# Engineering a nanobody against an NTF2 family protein

The target is a nuclear transport factor 2 (NTF2) family protein from Gammaproteobacteria, or possibly one domain of it. Its site combines helix, strand and loop, with many prolines and other nonpolar residues flanked by arginines.

Target sequence: MKNKLLKIPVALGLALALSACGGPAEPEQTLEERVMARWQHMIERDFEAAWEYYTPGFQQTTPREDFADDMGRRPIRWQSSNLIRSECEKESCSVWVEVEYQPVGAPGPLREMRPVRINEERWLQIEGQWWFSPT

Starting nanobody: QVQLQESGGGLVQPGGSLRLSCAASGRTDGIGLMSWFRQAPGKEREFVAVANWSTGSTFYADSVQGRFTVSRDDAKNTVYLQMNSLKPEDTAVYYCAILYLGEDDWLVLYWGQGTQVTVSA

This is the structural model for those sequences.
Amino acid sequence: MKNKLLKIPVALGLALALSACGGPAEPEQTLEERVMARWQHMIERDFEAAWEYYTPGFQQTTPREDFADDMGRRPIRWQSSNLIRSECEKESCSVWVEVEYQPVGAPGPLREMRPVRINEERWLQIEGQWWFSPT
Amino acid sequence: QVQLQESGGGLVQPGGSLRLSCAASGRTDGIGLMSWFRQAPGKEREFVAVANWSTGSTFYADSVQGRFTVSRDDAKNTVYLQMNSLKPEDTAVYYCAILYLGEDDWLVLYWGQGTQVTVSA
């Protein structure tokens, strides 16, 4: 059975034992799942949710509200994203994500174009979870 | 940094043709759009044409549609503006403009120095 579920809350004796040990929470997400979830939040402009994917170190130095304000001031709208590939070396992965932009801060007709950039991202595994490490 | 080198301007008679070139160098890995603007004396700079670098799609101002063609040479990071059936109203300084998609999802618009096009009998 996949670890997602968890929809089986069951408060039987065995479940209580798991709860007492701090019980397994949601199953760990894969690298790809977390990479794409962060991009989905960025596309939806849910920046406080996107912030939760950044390393704990980044979170300690960049408050959630400051991050959200900063992302909201960018002169662009992220339109779509596509994971191209990833390359991993132990606890560190490089990930390439193709992102389509609307350049809302550009002059007139350029705002209607949809340029694309491949973004290279660094993701770190820290205590069993993958975190985005911005550079 | 992206550096732009424009060329191809000059003096031409009405009905004539010119081809402008804009070569990009430096950090060209983030080029998103390559475009042309122009500015006639006493007027504001206006859009002429744009090419989407990744898809190759193009778009033109109404005043030049059917007469001007933008194209690119990807190997040389160069965009061209072929201007046919030139009219005195096309007289202007023509500027190449590159919309660069920067790190941290920021935009930078780089401008060339401009090249003069004069259409005169």
């Amino acid at each position: 059975m996949k670890n997602k579920l968890l929809k089986i809350p069951v408060a039987l004796g065995l479940a209580l034992a798991l709860s007492a040990c701090g019980g397994p929470a949601e199953p760990e997400q894969t690298l790809e799942e977390r990479v794409m979830a962060r991009w989905q939040h960025m596309i939806e402009r849910d920046f406080e949710a996107a912030w939760e994917y950044y390393t704990p170190g980044f979170q300690q130095t960049t408050p959630r509200e400051d991050f959200a304000d900063d992302m909201g001031r960018r002169p662009i709208r992220w339109q779509s994203s596509n994971l191209i590939r990833s390359e991993c070396e132990k606890e560190s992965c490089s990930v390439w994500v193709e992102v389509e932009y609307q350049p809302v801060g550009a002059p007139g007709p350029l705002r209607e174009m949809r340029p694309v950039r491949i973004n290279e991202e660094r993701w770190l595994q820290i205590e069993g979870q993958w975190w985005f490490s911005p550079t | 940094q992206v550096q732009l080198q424009e060329s191809g301007g000059g003096l031409v008679q009405p009905g004539g043709s010119l081809r402008l070139s804009c070569a990009a160098s430096g950090r060209t890995d983030g080029i998103g759009l390559m475009s042309w603007f122009r500015q006639a004396p006493g007027k504001e700079r206006e859009f002429v044409a744009v090419a989407n670098w990744s898809t190759g799609s193009t778009f033109y101002a109404d005043s030049v549609q059917g007469r001007f063609t933008v194209s690119r040479d990807d190997a040389k990071n160069t965009v061209y503006l072929q201007m046919n059936s030139l009219k005195p109203e096309d007289t202007a300084v023509y500027y190449c403009a590159i919309l660069y998609l920067g790190e941290d999802d920021w935009l930078v618009l780089y401008w060339g120095q401009g090249t003069q096009v004069t259409v005169s009998a």

Numbering is sequential along each chain, not by an antibody scheme. All structures and outcomes here come from computation, and no affinity has been measured.

Initially, the nanobody's CDR1, CDR2 and framework meet the target between Pro107 and Pro115, while CDR3 reaches target residues including Arg74, Trp78, Tyr101 and Arg117. Each mutant is made from the running best and compared with it. Edited residues always belong to the nanobody.

## Mutant 1

The edit is Phe59 to Tyr in CDR2, where the ring rests against target Pro109. The change is predicted to be neutral and is not kept. Tyrosine holds the same contact, and its hydroxyl apparently adds little.

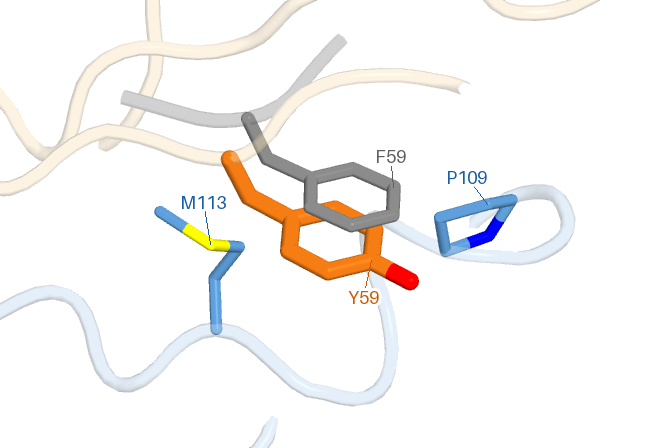
Phe59 to Tyr near Pro109 and Met113, with the old side chain gray, the new one orange and target residues blue. Dashes in these pictures mark polar contacts in a single prediction; the description keeps to bonds found in a majority of the models.

## Mutant 2

Ser57 to Glu in CDR2 accompanies Glu103 to Asp in CDR3. The old residues just graze target Met113 and Arg117, respectively. Predicted affinity rises, making this the running best. Both contacts remain marginal and explain little. The extra negative charge may suit an arginine-rich site, but neither edit can be credited alone.

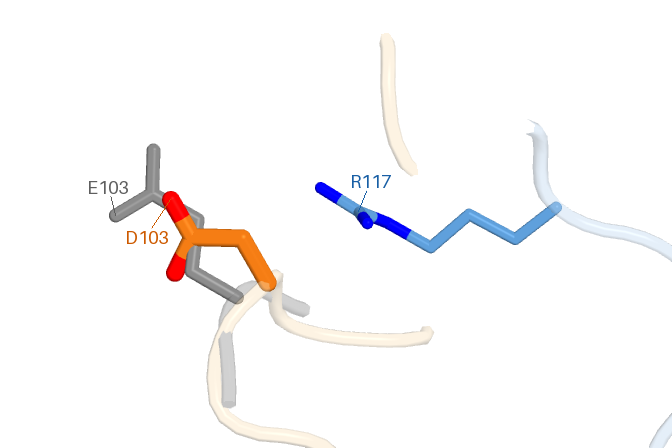
Glu103 to Asp, shown with target Arg117.

## Mutant 3

Glu57, at the fringe of target Met113, is changed to Arg. By the model, this mutant is far less likely to bind, so Glu57 stays. Arginine also only brushes Met113, and two hydrogen bonds appear elsewhere, so contacts do not explain the loss. Charge reversal or the longer side chain may be responsible.

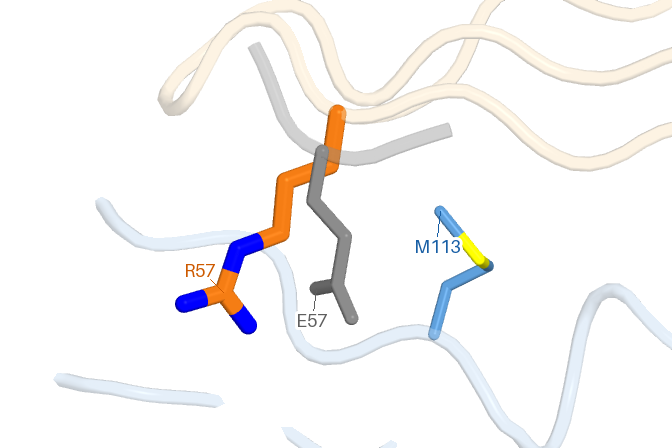
Glu57 to Arg beside target Met113.

## Mutant 4

CDR3 receives Leu101 to Trp and Asp103 to Trp. The leucine lies against target Tyr101, Pro115 and Arg117, which the aspartate only skims. The pair is predicted to be damaging and is dropped. Nanobody Trp101 loses Pro115, and Trp103 finds no stable partner. Nanobody Asp105 gains a salt bridge to target Arg117 but loses hydrogen bonds to target Trp78 and Tyr101, suggesting that the added bulk shifts the loop.

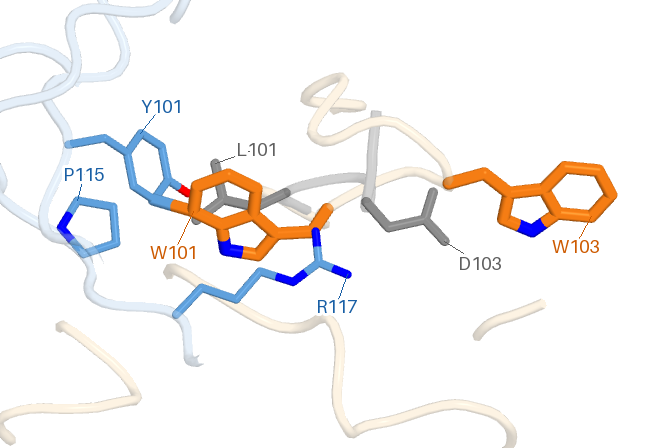
Leu101 to Trp and Asp103 to Trp, with target Tyr101, Pro115 and Arg117.

## Mutant 5

Phe59 to Tyr is tried in the current design, where the phenylalanine only grazes target Met113. Predicted affinity is essentially unchanged, and Phe59 remains. Tyrosine lightly touches target Pro109 and Met113, consistent with a peripheral position that accepts either ring.

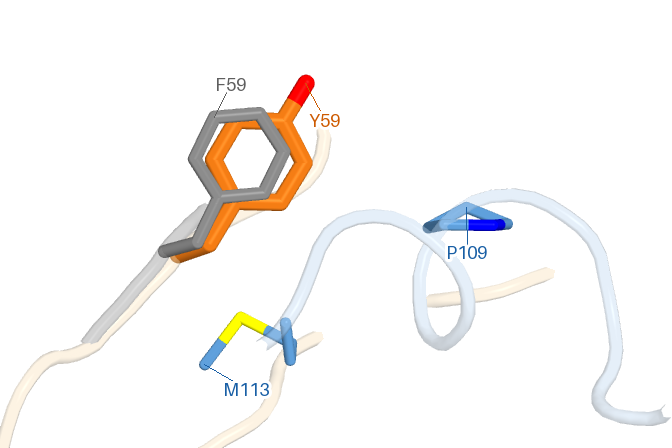
Phe59 to Tyr, shown with target Pro109 and Met113.

## Mutant 6

Leu33 to Asp in CDR1 is combined with Val50 to Pro in CDR2. Leu33 contacts target Leu110, Met113 and Pro115, and Val50 contacts Met113. Predicted affinity falls sharply, and both edits are discarded. Asp33 retains only Met113, Pro50 has no lasting contact, and nanobody Asn52 loses its hydrogen bond to the backbone of target Arg114. Charge against a nonpolar patch and proline's backbone constraints could each contribute.

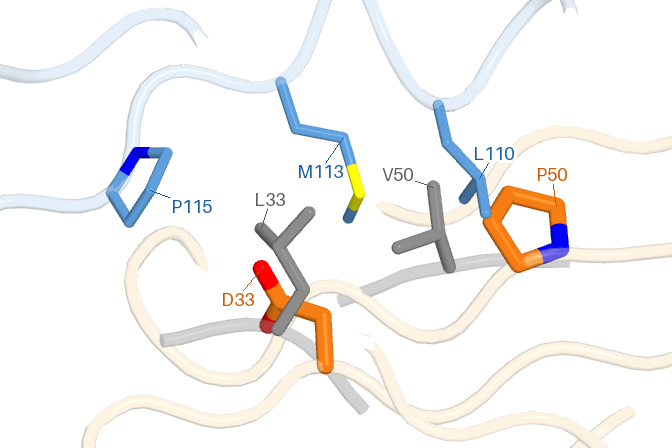
Leu33 to Asp and Val50 to Pro, with target Leu110, Met113 and Pro115.

## Mutant 7

Here the edits are Leu101 to Ile and Asp103 to Trp. Leu101 meets target Tyr101, Pro115 and Arg117, with Asp103 at the edge of Arg117. The combination is predicted to be tolerated, leaving the running best unchanged. Isoleucine keeps all three contacts and adds a backbone hydrogen bond to Arg117, while Trp103 skims target Arg117 and Glu120. Mutant 4 differs only at position 101, so its loss points to tryptophan fitting poorly there.

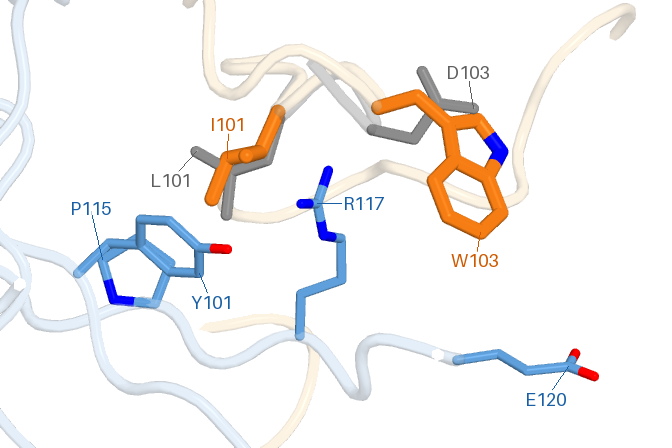
Leu101 to Ile and Asp103 to Trp, with target Tyr101, Pro115, Arg117 and Glu120.

## Mutant 8

The edit Gly32 to Ile alters a CDR1 residue that scarcely reaches target Pro115. It is predicted to be beneficial and joins the running best. Isoleucine sits against the proline ring, probably filling space that glycine leaves empty. Nanobody Ser54 and Gly102 gain hydrogen bonds involving target Val116 and Arg117, respectively, although nanobody Leu101 loses Pro115 and Asp105 loses its bond to target Tyr101.

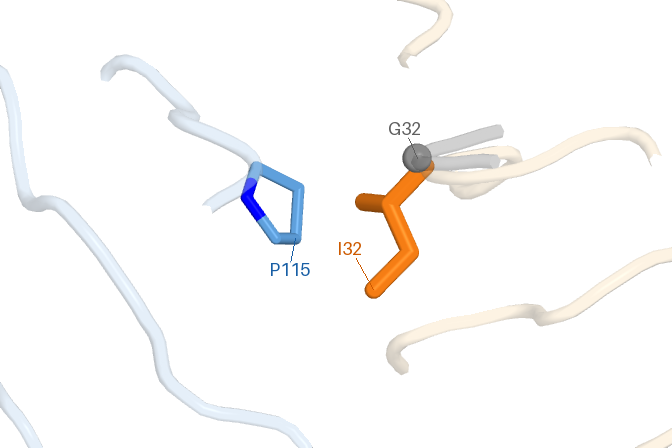
Gly32 to Ile beside target Pro115.

## Mutant 9

Leu33 to Thr is paired with Val50 to Asp. Both old residues touch target Leu110 and Met113, and Leu33 also reaches Pro115. The model makes this mutant much less likely to bind, and it is set aside. Thr33 keeps only Met113, and Asp50 only Leu110. Polar groups probably cover this oily surface poorly, though the two effects cannot be separated.

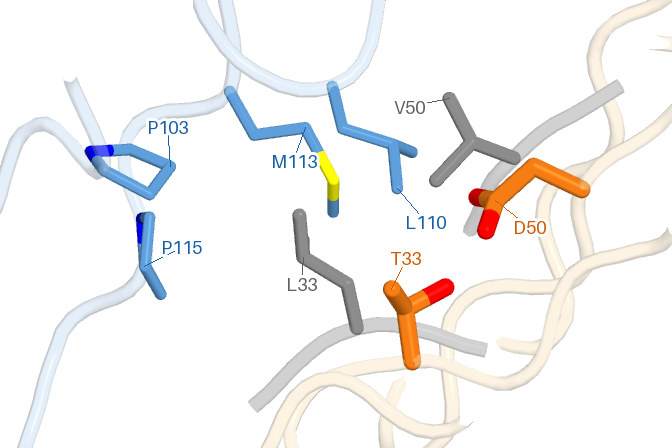
Leu33 to Thr and Val50 to Asp, with target Pro103, Leu110, Met113 and Pro115.

## Mutant 10

Asp105 to Leu replaces a CDR3 residue that contacts target Arg74 and Ile76, hydrogen-bonds to Trp78 and forms a salt bridge with Arg117. Predicted affinity falls, so the aspartate is retained. Leucine touches only Arg74 and Ile76. Losing the carboxylate's polar interactions is the likely cost.

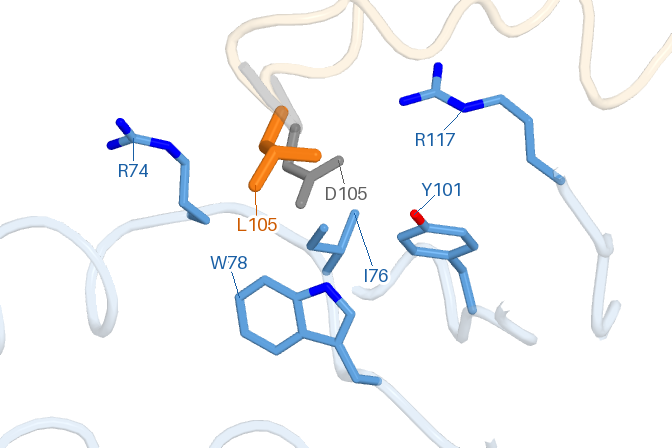
Asp105 to Leu among target Arg74, Ile76, Trp78, Tyr101 and Arg117.

## Mutant 11

The CDR3 edits are Trp106 to Phe and Leu109 to Gly. The tryptophan covers target Arg73, Arg74 and Pro75, and the leucine meets target Pro107. Together they are predicted to be strongly deleterious, and neither is kept. Neither smaller residue holds a steady contact, so the loss of buried surface at either position, or both, is a plausible cause.

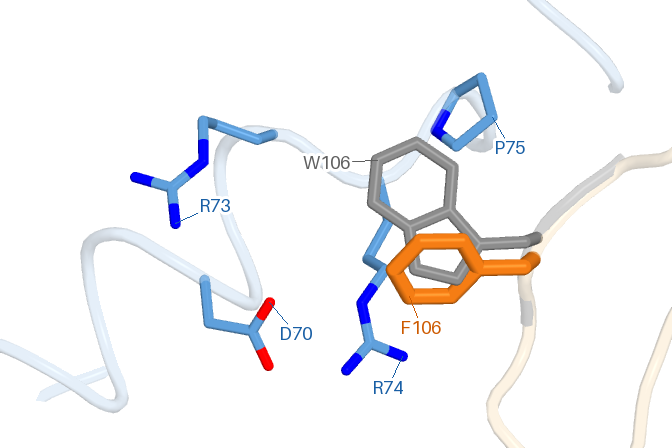
Trp106 to Phe, with target Asp70, Arg73, Arg74 and Pro75.

## Mutant 12

In CDR1, Ser35 to Phe changes a residue in faint contact with target Leu110. The mutant is far less likely to bind, by the model, and Ser35 stays. No reliable binding arrangement emerges, so new contacts cannot be described. There may simply be no room for a ring.

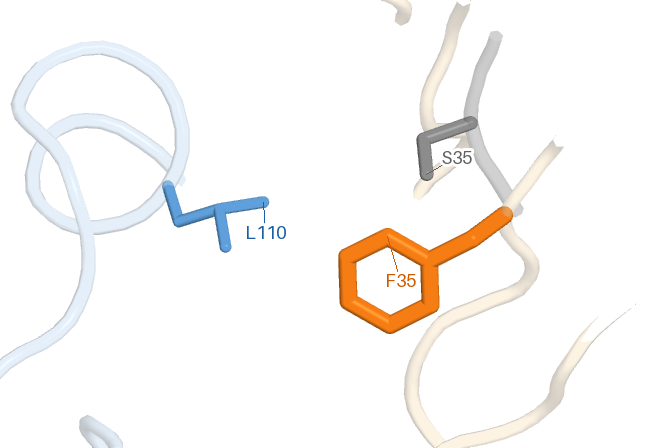
Ser35 to Phe, shown with target Leu110.

## Mutant 13

Glu57, still only brushing target Met113, is changed to Trp. Predicted affinity falls steeply, and the running best stands. Tryptophan makes fuller contact with Met113, so more contact need not mean a better design. Like Arg57, it adds bulk and removes a negative charge, either of which could explain both losses.

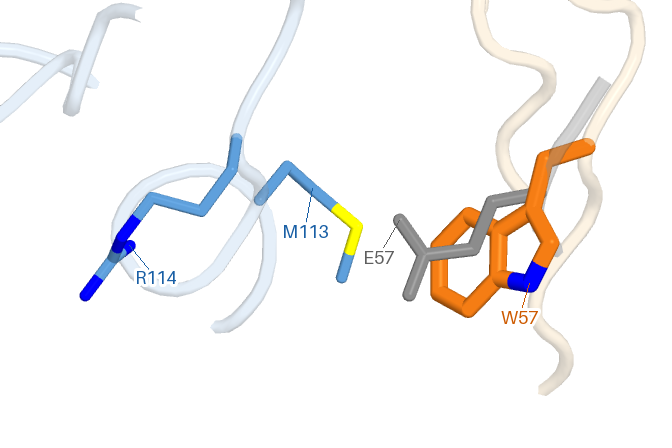
Glu57 to Trp near target Met113 and Arg114.

## Mutant 14

Leu107 to Tyr alters a CDR3 residue nestled against target Pro75, Ile76, Pro103 and Gly105. This edit is predicted to be neutral and is not carried forward. Tyrosine keeps the first three contacts and hydrogen-bonds to the backbone of target Val104 and Ala106. These bonds may only repay the cost of displacing water.

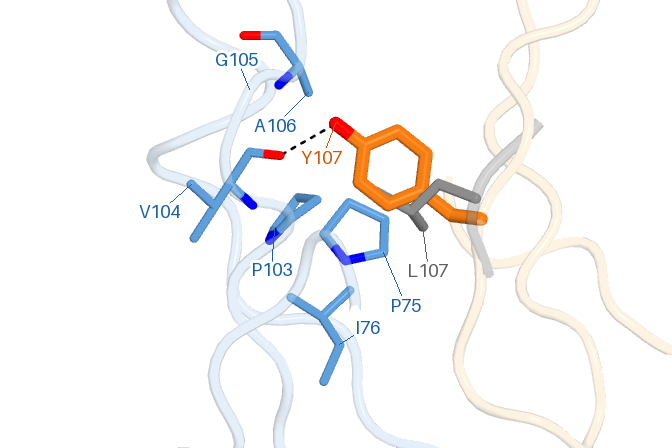
Leu107 to Tyr among target Pro75, Ile76, Pro103, Val104, Gly105 and Ala106.

## Mutant 15

Gly102 in CDR3, whose backbone hydrogen-bonds to target Arg117, is changed to Arg. The edit is predicted to be advantageous, giving a new running best. The backbone bond persists, and nanobody Asp105 regains its bond to target Tyr101. That bond also returns in unimproved mutants, so contacts leave the gain unexplained. Replacing a flexible glycine may steady the loop.

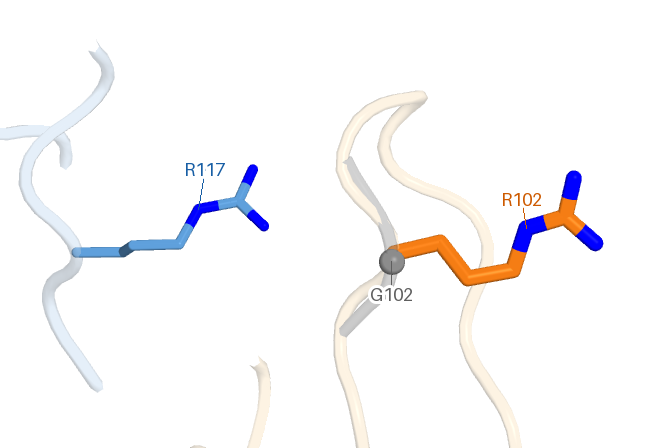
Gly102 to Arg beside target Arg117.

## Mutant 16

The edit is Leu101 to Thr. Leucine now lies against target Tyr101 and Arg117, bonding to the latter through the backbone. A large fall in predicted affinity follows, and Leu101 is retained. Threonine hardly reaches Arg117, and nanobody Asn52 and Arg102 lose hydrogen bonds. With isoleucine tolerated and tryptophan disfavored, this position seems to need a medium-sized aliphatic side chain.

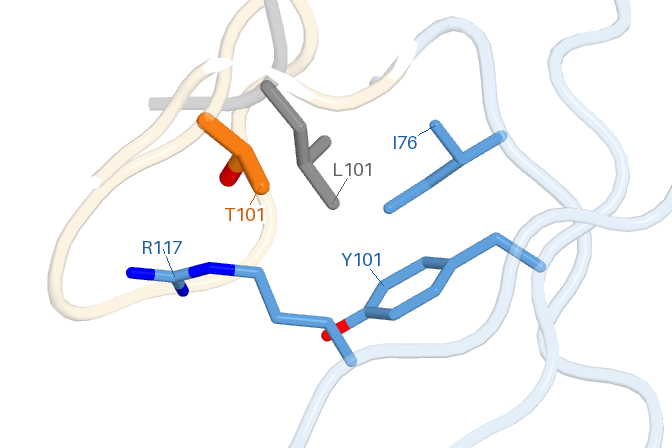
Leu101 to Thr, with target Ile76, Tyr101 and Arg117.

## Mutant 17

Leu33 to Trp replaces the side chain spanning target Leu110, Met113 and Pro115. The change is predicted to be severely damaging and is discarded. Tryptophan keeps Met113 and Pro115, but it and nanobody Phe47 both lose Leu110, and nanobody Asn52 loses its bond to target Arg114. Shape evidently matters here as well as hydrophobicity.

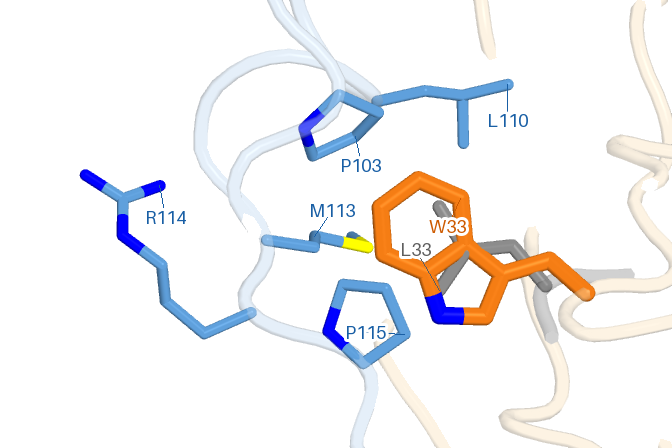
Leu33 to Trp among target Pro103, Leu110, Met113, Arg114 and Pro115.

## What the target wants from a binder

The overall best is mutant 15, which carries Gly32 to Ile, Ser57 to Glu, Gly102 to Arg and Glu103 to Asp. By the model, it is far more likely to bind than the starting design, and its interface is confidently predicted.

Final nanobody: QVQLQESGGGLVQPGGSLRLSCAASGRTDGIILMSWFRQAPGKEREFVAVANWSTGETFYADSVQGRFTVSRDDAKNTVYLQMNSLKPEDTAVYYCAILYLRDDDWLVLYWGQGTQVTVSA

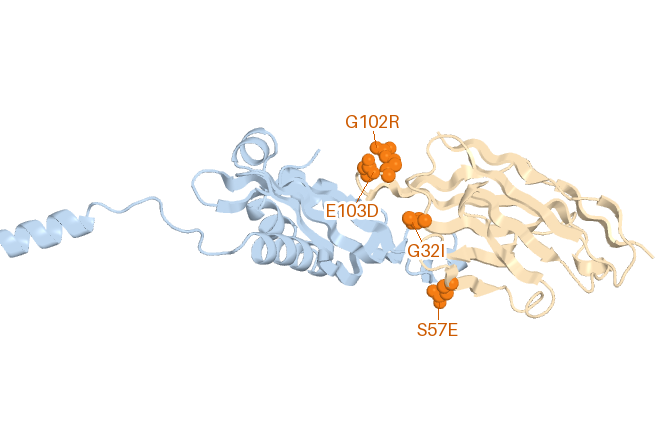
The final complex, with the target pale blue, the nanobody pale orange and side chains that differ from the start as orange spheres.

The predictions favor aliphatic side chains over the target's Leu110, Met113 and Pro115, supplied by nanobody Ile32, Leu33 and Val50. Framework Phe37 and Phe47 border this patch, and Asn52 and Ser54 bond to the target backbone, though these four are never varied.

In CDR3, the predictions favor a leucine-sized nonpolar residue at 101, arginine over glycine at 102, and aspartate at 105 to engage target Trp78, Tyr101 and Arg117. They support keeping Trp106 and Leu109, which are tested only together. Position 59 accepts Phe or Tyr, and position 107 accepts Leu or Tyr.

They disfavor polar replacements across positions 33 and 50, large rings at 33, 35 and 101, threonine at 101, and Arg or Trp in place of Glu57. Across the site, matching size and polarity appears to matter more than adding contacts.